Side-chain changes in a nanobody against a histidine triad protein

The target was a histidine triad (HIT) family protein from Bacillaceae.

Target sequence: MNNSCIFCSVTKGDIPSNTIMENDWTKSFLDIRPINPGHTLVIPKMHVNSIHDLNEENYLRLMESVRQISSILHEKFTPRKVGIAIAGFDIEHLHIHVVPMYRYHDITSEKYLTGTILEADPNSLKEIEEFIKSE

Starting nanobody, numbered sequentially along the chain rather than by an antibody scheme: QVQLVESGGGLVQPGGSLRLSCAASGFPVIVPDMYWVRQAPGKGPEWLSHMNFFTSSKKYTDSVKGRFTISRDNAKNTLYLQMNSLKPDDTAVYYCVAEGLYDDEPDYWGQGTQVTVSS

Here is the predicted structure of the unmutated complex.
């Protein structure tokens, strides 16, 4: 396992996160540079870089977590659609973006594609986490 | 139904201060992006300040930077504009604006509150 990988550290609990869902195989947590409220990263706990590096079983486990997160975000944020993307090169640990979308270009916007989305306020992320977990 | 209600305008002497409030209700999500806009007599609208709830990012036009401060109280669903060092040129109707969340949804405007800066 890669000790210098920031997402491996997140899965071990060495780096705090706004965790939405966690099981034996995956961890789902809020992105600190969210496109919209509820923008969540779903990652495998094992260190792989690309989706094709997963065997079938681990692929299905990851994608089931994505489906569950999509359902949660749809219920909580009433988006027009939940967008799903694998796009980033900056961290070489597979992470799937699951994004509540309200505008057609939310996940294809210039800001997202150029990496100019601002870092969220930690208090705002905590409020979003609590909202997602509330009954 | 989205509603924005401004208050806190009035008459003030140059160099004085006012605090404008905008009570917001009827939004289906936690907090939209919010703006303060002013319109002086015979002039077009001037977009003064923008607040993004999520990043707590605050932006200001050059004419008010350093003098005006935008803030929000999420518990009260209220946006504020603290206006210090007021000048006669700040005389205008001030509007609170909430960005429509969906791409086919228009921006929402309050009724405006009059600010008059005069000796």
């Amino acid at each position: 396992m890669n000790n210098s990988c920031i997402f491996c550290s997140v899965t071990k609990g060495d780096i705090p996160s706004n965790t939405i869902m966690e099981n034996d195989w995956t961890k789902s947590f809020l992105d600190i540079r969210p496109i919209n409220p509820g923008h969540t990263l779903v990652i495998p706990k094992m260190h792989v870089n690309s989706i094709h590096d997963l065997n079938e079983e681990n692929y299905l486990r990851l994608m089931e977590s994505v489906r569950q997160i999509s359902s949660i975000l749809h219920e909580k944020f009433t988006p027009r659609k939940v967008g799903i993307a694998i796009a980033g090169f900056d961290i070489e640990h597979l992470h799937i973006h699951v994004v509540p979308m309200y505008r057609y270009h939310d996940i294809t916007s210039e800001k997202y594609l150029t990496g100019t989305i601002l870092e969220a306020d930690p208090n705002s992320l905590k409020e979003i986490e609590e909202f997602i977990k509330s009954e | 139904q989205v509603q924005l209600v401004e208050s806190g305008g009035g008459l003030v002497q140059p160099g004085g201060s006012l605090r404008l409030s905008c009570a917001a209700s009827g939004f289906p999500v936690i907090v939209p992006d919010m703006y303060w806009v002013r319109q002086a007599p015979g002039k077009g609208p001037e977009w003064l300040s923008h607040m993004n709830f999520f990043t707590s990012s605050k932006k200001y036009t050059d004419s008010v930077k350093g003098r005006f401060t935008i803030s929000r109280d999420n518990a009260k669903n209220t946006l504020y504009l603290q206006m210090n060092s007021l000048k006669p040129d700040d005389t205008a109707v001030y509007y609170c604006v909430a960005e429509g969340l969906y791409d086919d949804e228009p921006d929402y405007w309050g009724q405006g509150t009059q600010v008059t800066v005069s000796s």

Every structure and outcome described here was a computational prediction, and none was measured in a laboratory.

The first mutant was F54K+D103N. The binder's Phe54, in CDR2, lay against target Pro34, Asn36, Pro37 and Ile128. Its Asp103, in CDR3, formed a salt bridge with target Arg80 and hydrogen bonds to the target backbone at Tyr102 and Tyr104. Computed binding went down sharply, and the starting sequence remained the working design. The mutant could not be placed reliably on the target. A charge on a largely nonpolar patch and a lost salt bridge were both plausible causes.

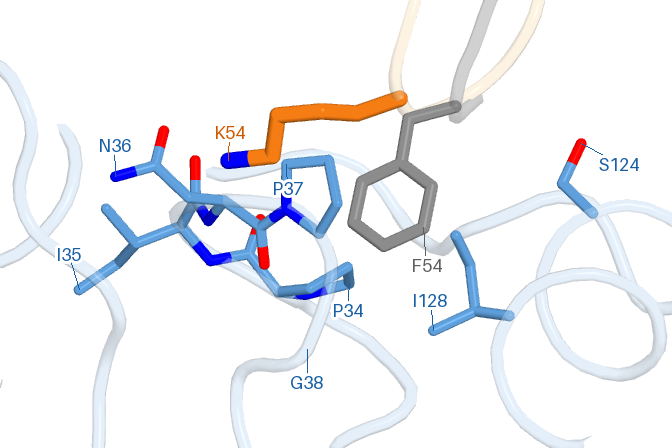
F54K overlaid on the earlier pose near target Pro34, Asn36, Pro37 and Ile128, with the old side chain gray, the new one orange and target residues blue. These views use one predicted model apiece and draw its polar contacts as dashes; the text follows the consensus of the predictions, so the two can differ.

In T55S+L101I, the changes fell on CDR2 Thr55, which touched target Leu118, and CDR3 Leu101, which rested on target Tyr102 and made a backbone hydrogen bond to target Arg103. The pair was predicted to be tolerated, but brought no gain and was not kept. Ile101 preserved both contacts, while Ser55 only grazed target Asp121. Isoleucine appeared to be an adequate nonpolar substitute for leucine.

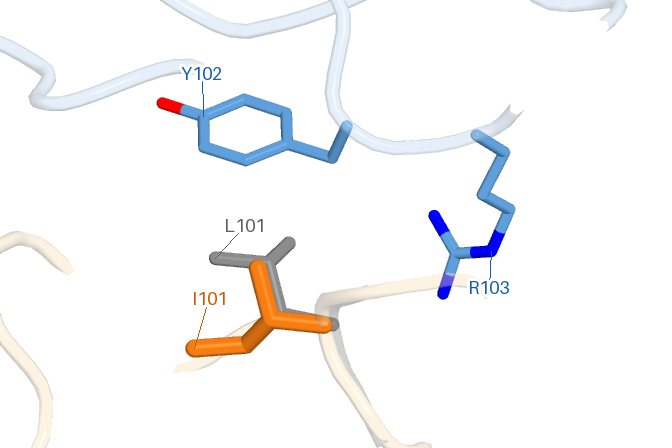
L101I beside target Tyr102 and Arg103.

Y102F removed the hydroxyl from the binder's own Tyr102, a CDR3 residue that hydrogen-bonded to the backbone of target Thr78 and lay against target Arg80 and Tyr102. Computed binding was essentially unchanged, and tyrosine stayed. Phenylalanine lost the hydrogen bond but retained both packing partners, suggesting that the ring mattered more than its hydroxyl.

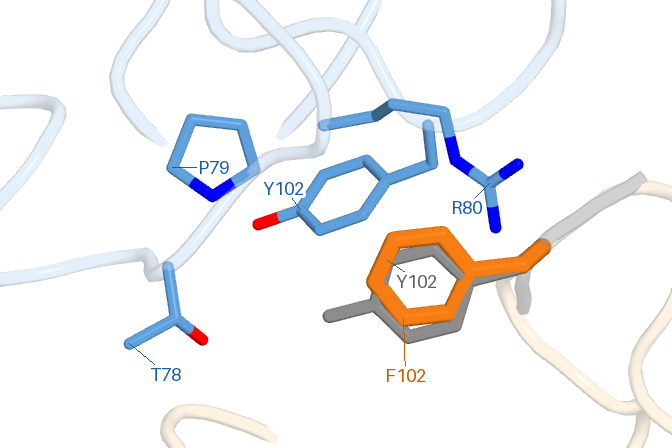
Binder Y102F with target Thr78, Arg80 and Tyr102.

D103S shortened and neutralized the binder's Asp103, which paired with target Arg80, leaned on target Arg103 and bonded to the backbone on either side of it. This mutant was a poorer predicted binder and was set aside. No dependable model of its complex emerged. Serine probably lacked the charge and reach to replace the carboxylate beside two arginines.

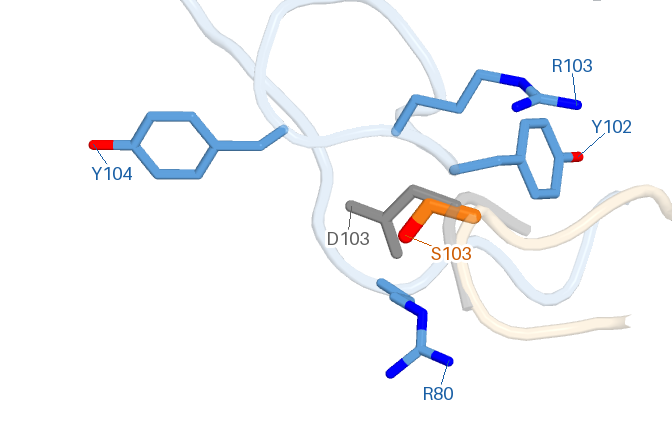
D103S among target Arg80, Tyr102, Arg103 and Tyr104.

T55I+D104Q altered the binder's Thr55, next to target Leu118, and its CDR3 Asp104, another salt-bridge partner of target Arg80. The mutant was level with the working design by the score, and neither change was retained. Ile55 still met Leu118, whereas Gln104 had no lasting contact with the target. The salt bridge from position 104 therefore seemed dispensable, unless isoleucine had compensated for it.

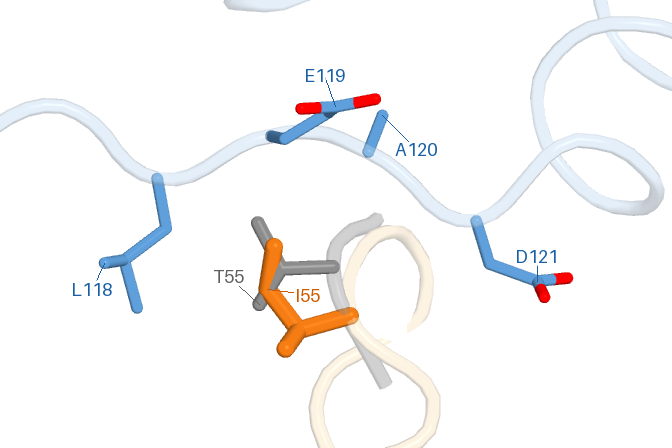
T55I alongside target Leu118 through Asp121.

F54L put a smaller, aliphatic side chain in place of the binder's Phe54, which covered target Pro34, Asn36, Pro37 and Ile128 and shared a main-chain hydrogen bond with target Asp121. The mutant was expected to be a much stronger binder and became the working design. Leu54 kept all these partners except Ile128. In CDR1, Pro28 gained contact with target Phe131 and Val31 with target Tyr102, while the binder's Leu101 loosened and its Asp104 salt bridge disappeared. Leucine may have fitted the proline patch more easily, letting CDR1 settle onto the target's aromatic residues.

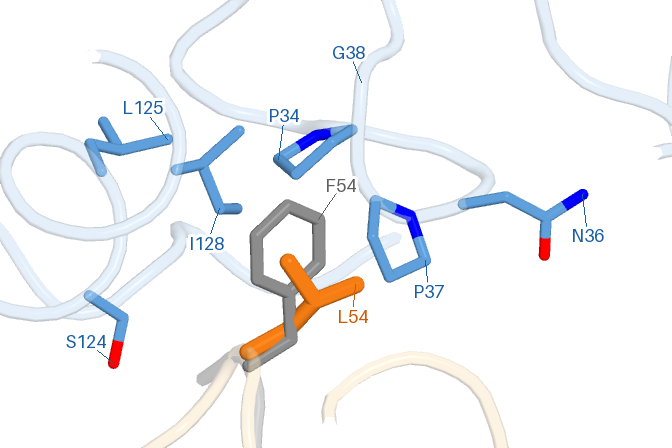
F54L with target Pro34, Asn36, Pro37 and Ile128.

V31I+L101Y enlarged two binder residues near target Tyr102: Val31, which rested against it, and Leu101, which now only brushed it and target Arg103. Computed binding went down, so the pair was dropped. Tyr101 packed against target Tyr102, but Ile31 made no stable contact and the binder's Pro28 left target Phe131. New contacts elsewhere, including binder Val29 with target Phe77, evidently did not make up the difference. The extra bulk may have displaced CDR1, although neither change could be blamed alone.

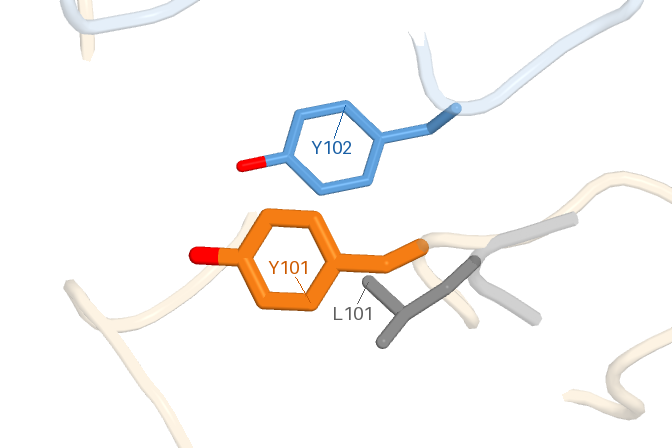
L101Y next to target Tyr102.

Y102F was then tried with Leu54 present. The binder's tyrosine still bonded to the backbone of target Thr78 and touched target Arg80 and Tyr102. The change was predicted to be tolerated, without benefit, and was not adopted. The ring again held both packing contacts, so the hydrogen bond seemed to add little.

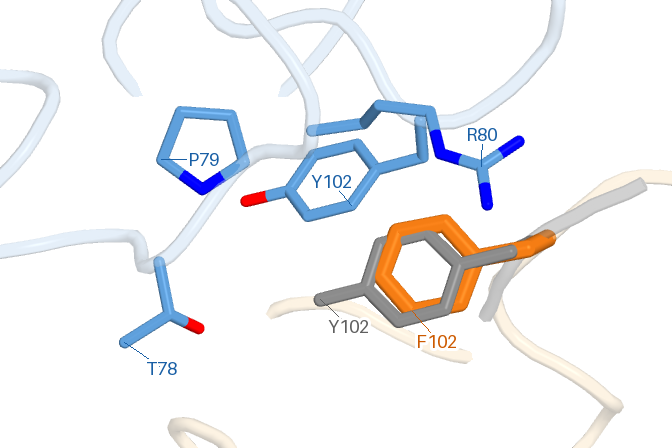
Binder Y102F near target Thr78, Pro79, Arg80 and Tyr102.

L54F+T55I changed adjacent CDR2 residues, Leu54 on target Pro34, Asn36 and Pro37, and Thr55 on target Leu118. The mutant was inferior by the score, and the working design stood. Ile55 kept its neighbor, Phe54 additionally reached target Ala120, Ser124 and Ile128, and the binder's Asp104 salt bridge returned. However, CDR1 lost its contacts with target Phe131 and Tyr102. Given the earlier result for F54L alone, phenylalanine was the likelier cause, apparently gaining local contacts at the expense of another loop.

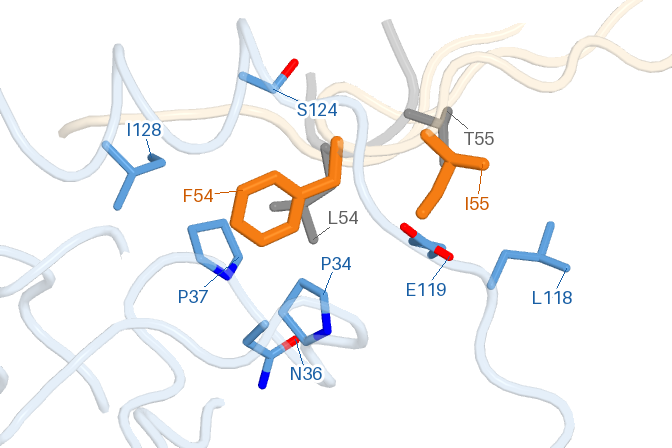
L54F+T55I with target Pro34, Asn36, Pro37, Leu118 and Ile128.

F27N placed a small polar residue at CDR1 Phe27, which made only glancing contact with target Thr78. Computed binding held about steady, and Phe27 was retained. Asn27 was just as peripheral. Nearby contacts were exchanged: binder Val29 replaced Pro28 on target Phe131, and binder Ile30 and Pro32 reached target Pro37 as Val31 left target Tyr102. CDR1 seemed able to adopt different arrangements of similar merit.

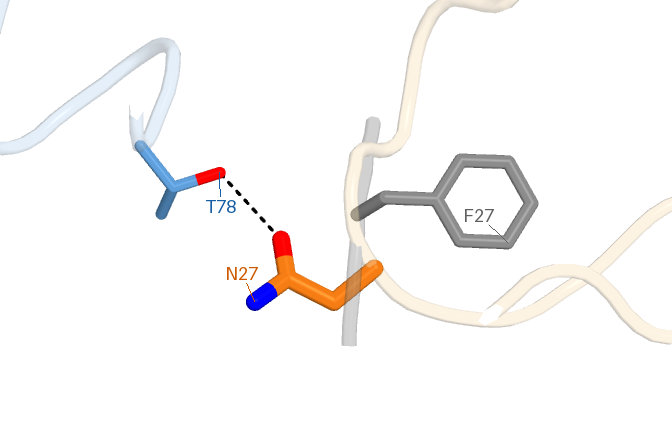
F27N beside target Thr78.

T55G removed the side chain with which the binder's Thr55 touched target Leu118. The change was predicted to be severely damaging and was discarded. The modelled complex was too uncertain for its contacts to be read. Serine and isoleucine had both been tolerated here in double mutants, serine without packing against Leu118, so the loss of that contact was an incomplete explanation. Glycine may instead have made CDR2 too flexible.

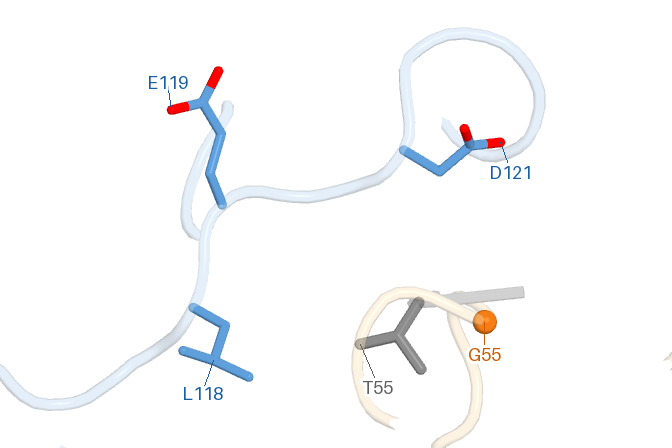
T55G near target Leu118, Glu119 and Asp121.

L54F+Y102P replaced the binder's Leu54, on the target's proline patch, and its Tyr102, which engaged target Thr78, Arg80 and Tyr102. This was a far poorer predicted binder and was not carried forward. It had no trustworthy bound arrangement. Proline removed the aromatic ring and could have distorted CDR3, but L54F by itself would have undone a large gain, so the cost of proline remained unknown.

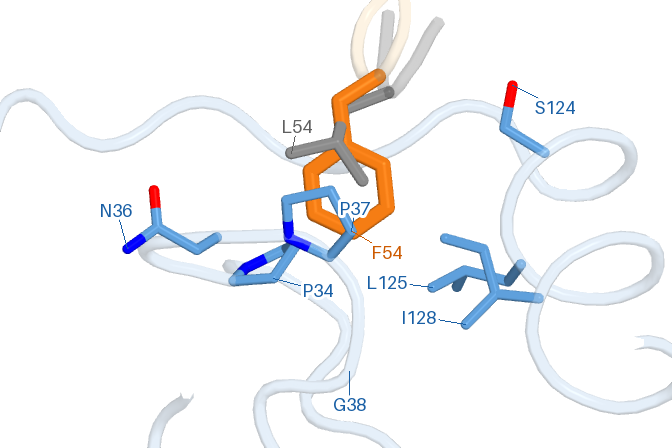
L54F among target Pro34, Asn36, Pro37 and Ile128.

F53K introduced a flexible, charged side chain at CDR2 Phe53, which lay along the target helix at Ser124, Glu127 and Ile128 and made a backbone hydrogen bond to Ser124. Computed binding went up, and this mutant became the working design. Lys53 rested on target Pro37, with no salt bridge. The binder's Ile30 took over Glu127 and Ile128, and its Pro28 reached target Thr78, while CDR2 gave up hydrogen bonds to target Asp121 and contact with Leu118. Removing the ring probably made room for CDR1 on the helix.

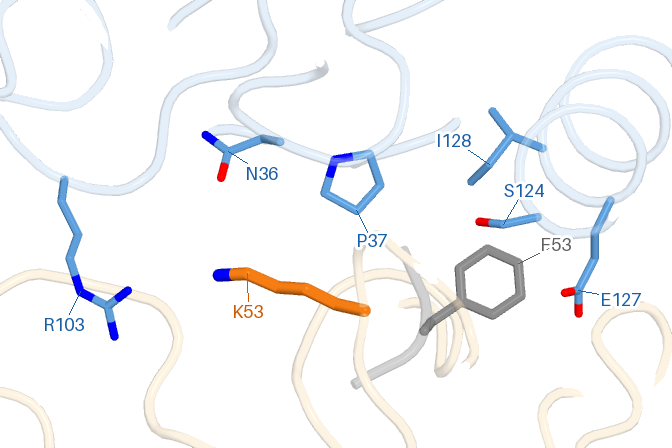
F53K with target Pro37, Ser124, Glu127 and Ile128.

In S56K+D103N, one change fell on CDR2 Ser56, which touched target Ser124 and hydrogen-bonded to Glu127. The other fell on binder Asp103, then lying against target Arg103 and bonded to the backbone of target Tyr104. The mutant was expected to be a weaker binder and was left behind. Lys56 only skimmed the serine's partners, whereas Asn103 kept both contacts and added packing with Tyr104. The loss of either the serine's hydrogen bond or the negative charge beside Arg103 could have been responsible.

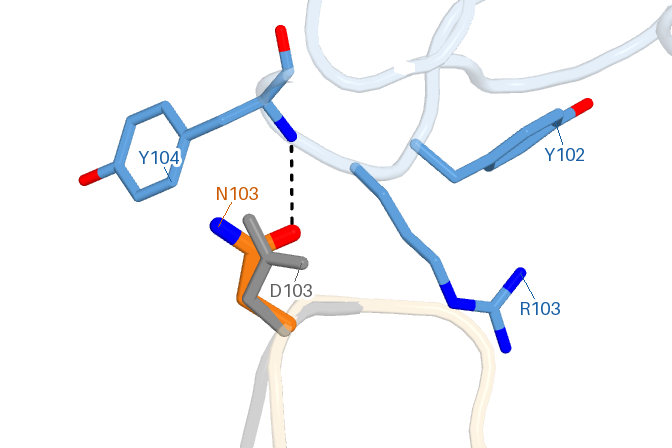
D103N beside target Tyr102, Arg103 and Tyr104.

Y102F was also made in the design carrying Lys53 and Leu54, where the binder's tyrosine still contacted target Thr78, Arg80 and Tyr102. The mutant was a comparable predicted binder, and the working design did not change. As before, only the hydrogen bond to Thr78 was lost, reinforcing the inference that the hydroxyl was optional.

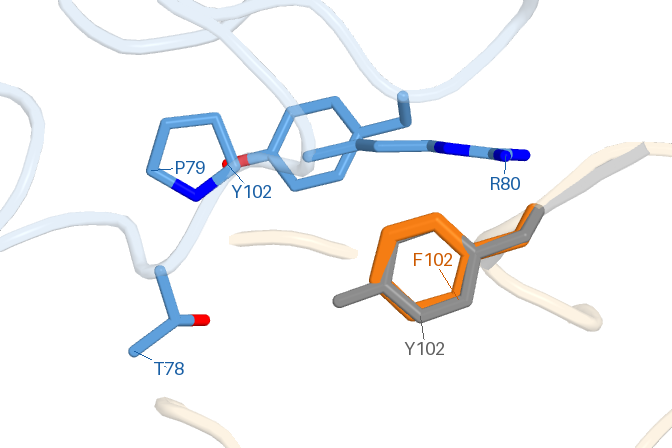
Binder Y102F alongside target Thr78, Arg80 and Tyr102.

S57D+L101I combined a change at CDR2 Ser57, which had no persistent target contact, with one at binder Leu101, which lightly touched target Tyr102 and Arg103. The pair was predicted to be advantageous and entered the working design. Ile101 packed against that tyrosine and made a backbone hydrogen bond to the arginine. Asp57 found no steady partner, but neighboring Ser56 shifted from target Ser124 and Glu127 to hydrogen-bond with Asp121. The gain could have come from a better-seated CDR3, an adjusted CDR2 or both, since neither change was tested alone.

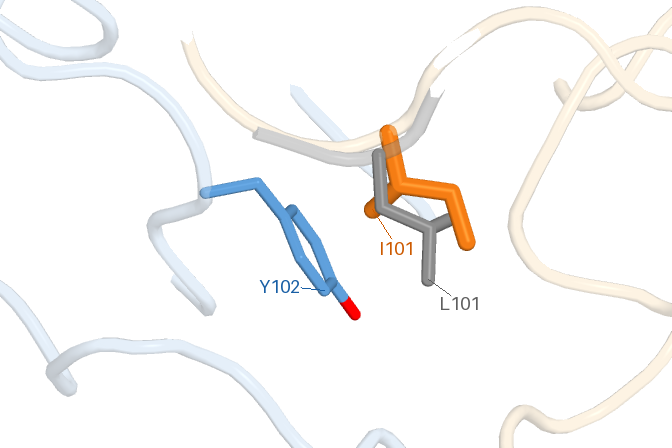
L101I next to target Tyr102.

The best design overall thus carried F53K+F54L+S57D+L101I. It was expected to be a much stronger binder than the starting nanobody, although its interface was modelled with only moderate confidence.

Final sequence: QVQLVESGGGLVQPGGSLRLSCAASGFPVIVPDMYWVRQAPGKGPEWLSHMNKLTSDKKYTDSVKGRFTISRDNAKNTLYLQMNSLKPDDTAVYYCVAEGIYDDEPDYWGQGTQVTVSS

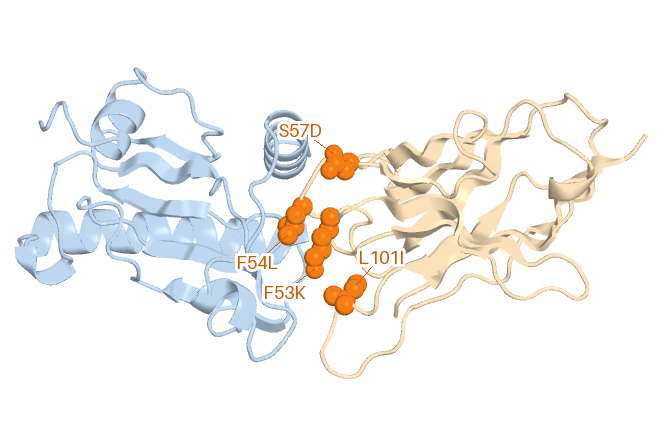
The whole final complex, with the target pale blue, the binder pale orange and the side chains that differ from the start as orange spheres.

Against this target, the predictions favored a binder that spread its contacts across all three loops. In CDR2 they preferred leucine at position 54, against target Pro34, Asn36 and Pro37, and lysine over phenylalanine at 53. Both choices seemed to let the nonpolar CDR1 residues Pro28, Ile30 and Val31 cover a surface formed by target Phe77, Tyr102, Ile128 and Phe131. Polar contacts completed this region, with binder Ser56 bonded to target Asp121 and framework Arg72 and Asn74 engaging target Glu127.

In CDR3, the favored arrangement had backbone hydrogen bonds from Gly100 and Ile101 to target Arg103, the isoleucine having helped in company with Asp57. It also had an aromatic ring at 102, either tyrosine or phenylalanine, against target Arg80 and Tyr102, and aspartate at 103 beside target Arg103 and Tyr104. Binder positions 27 and 104 appeared more permissive. The predictions argued against phenylalanine at 54, glycine at 55 and serine at 103. Lysine at 54 or 56, asparagine at 103, proline at 102 and joint enlargement of 31 and 101 also looked best avoided, though that evidence came only from double mutants.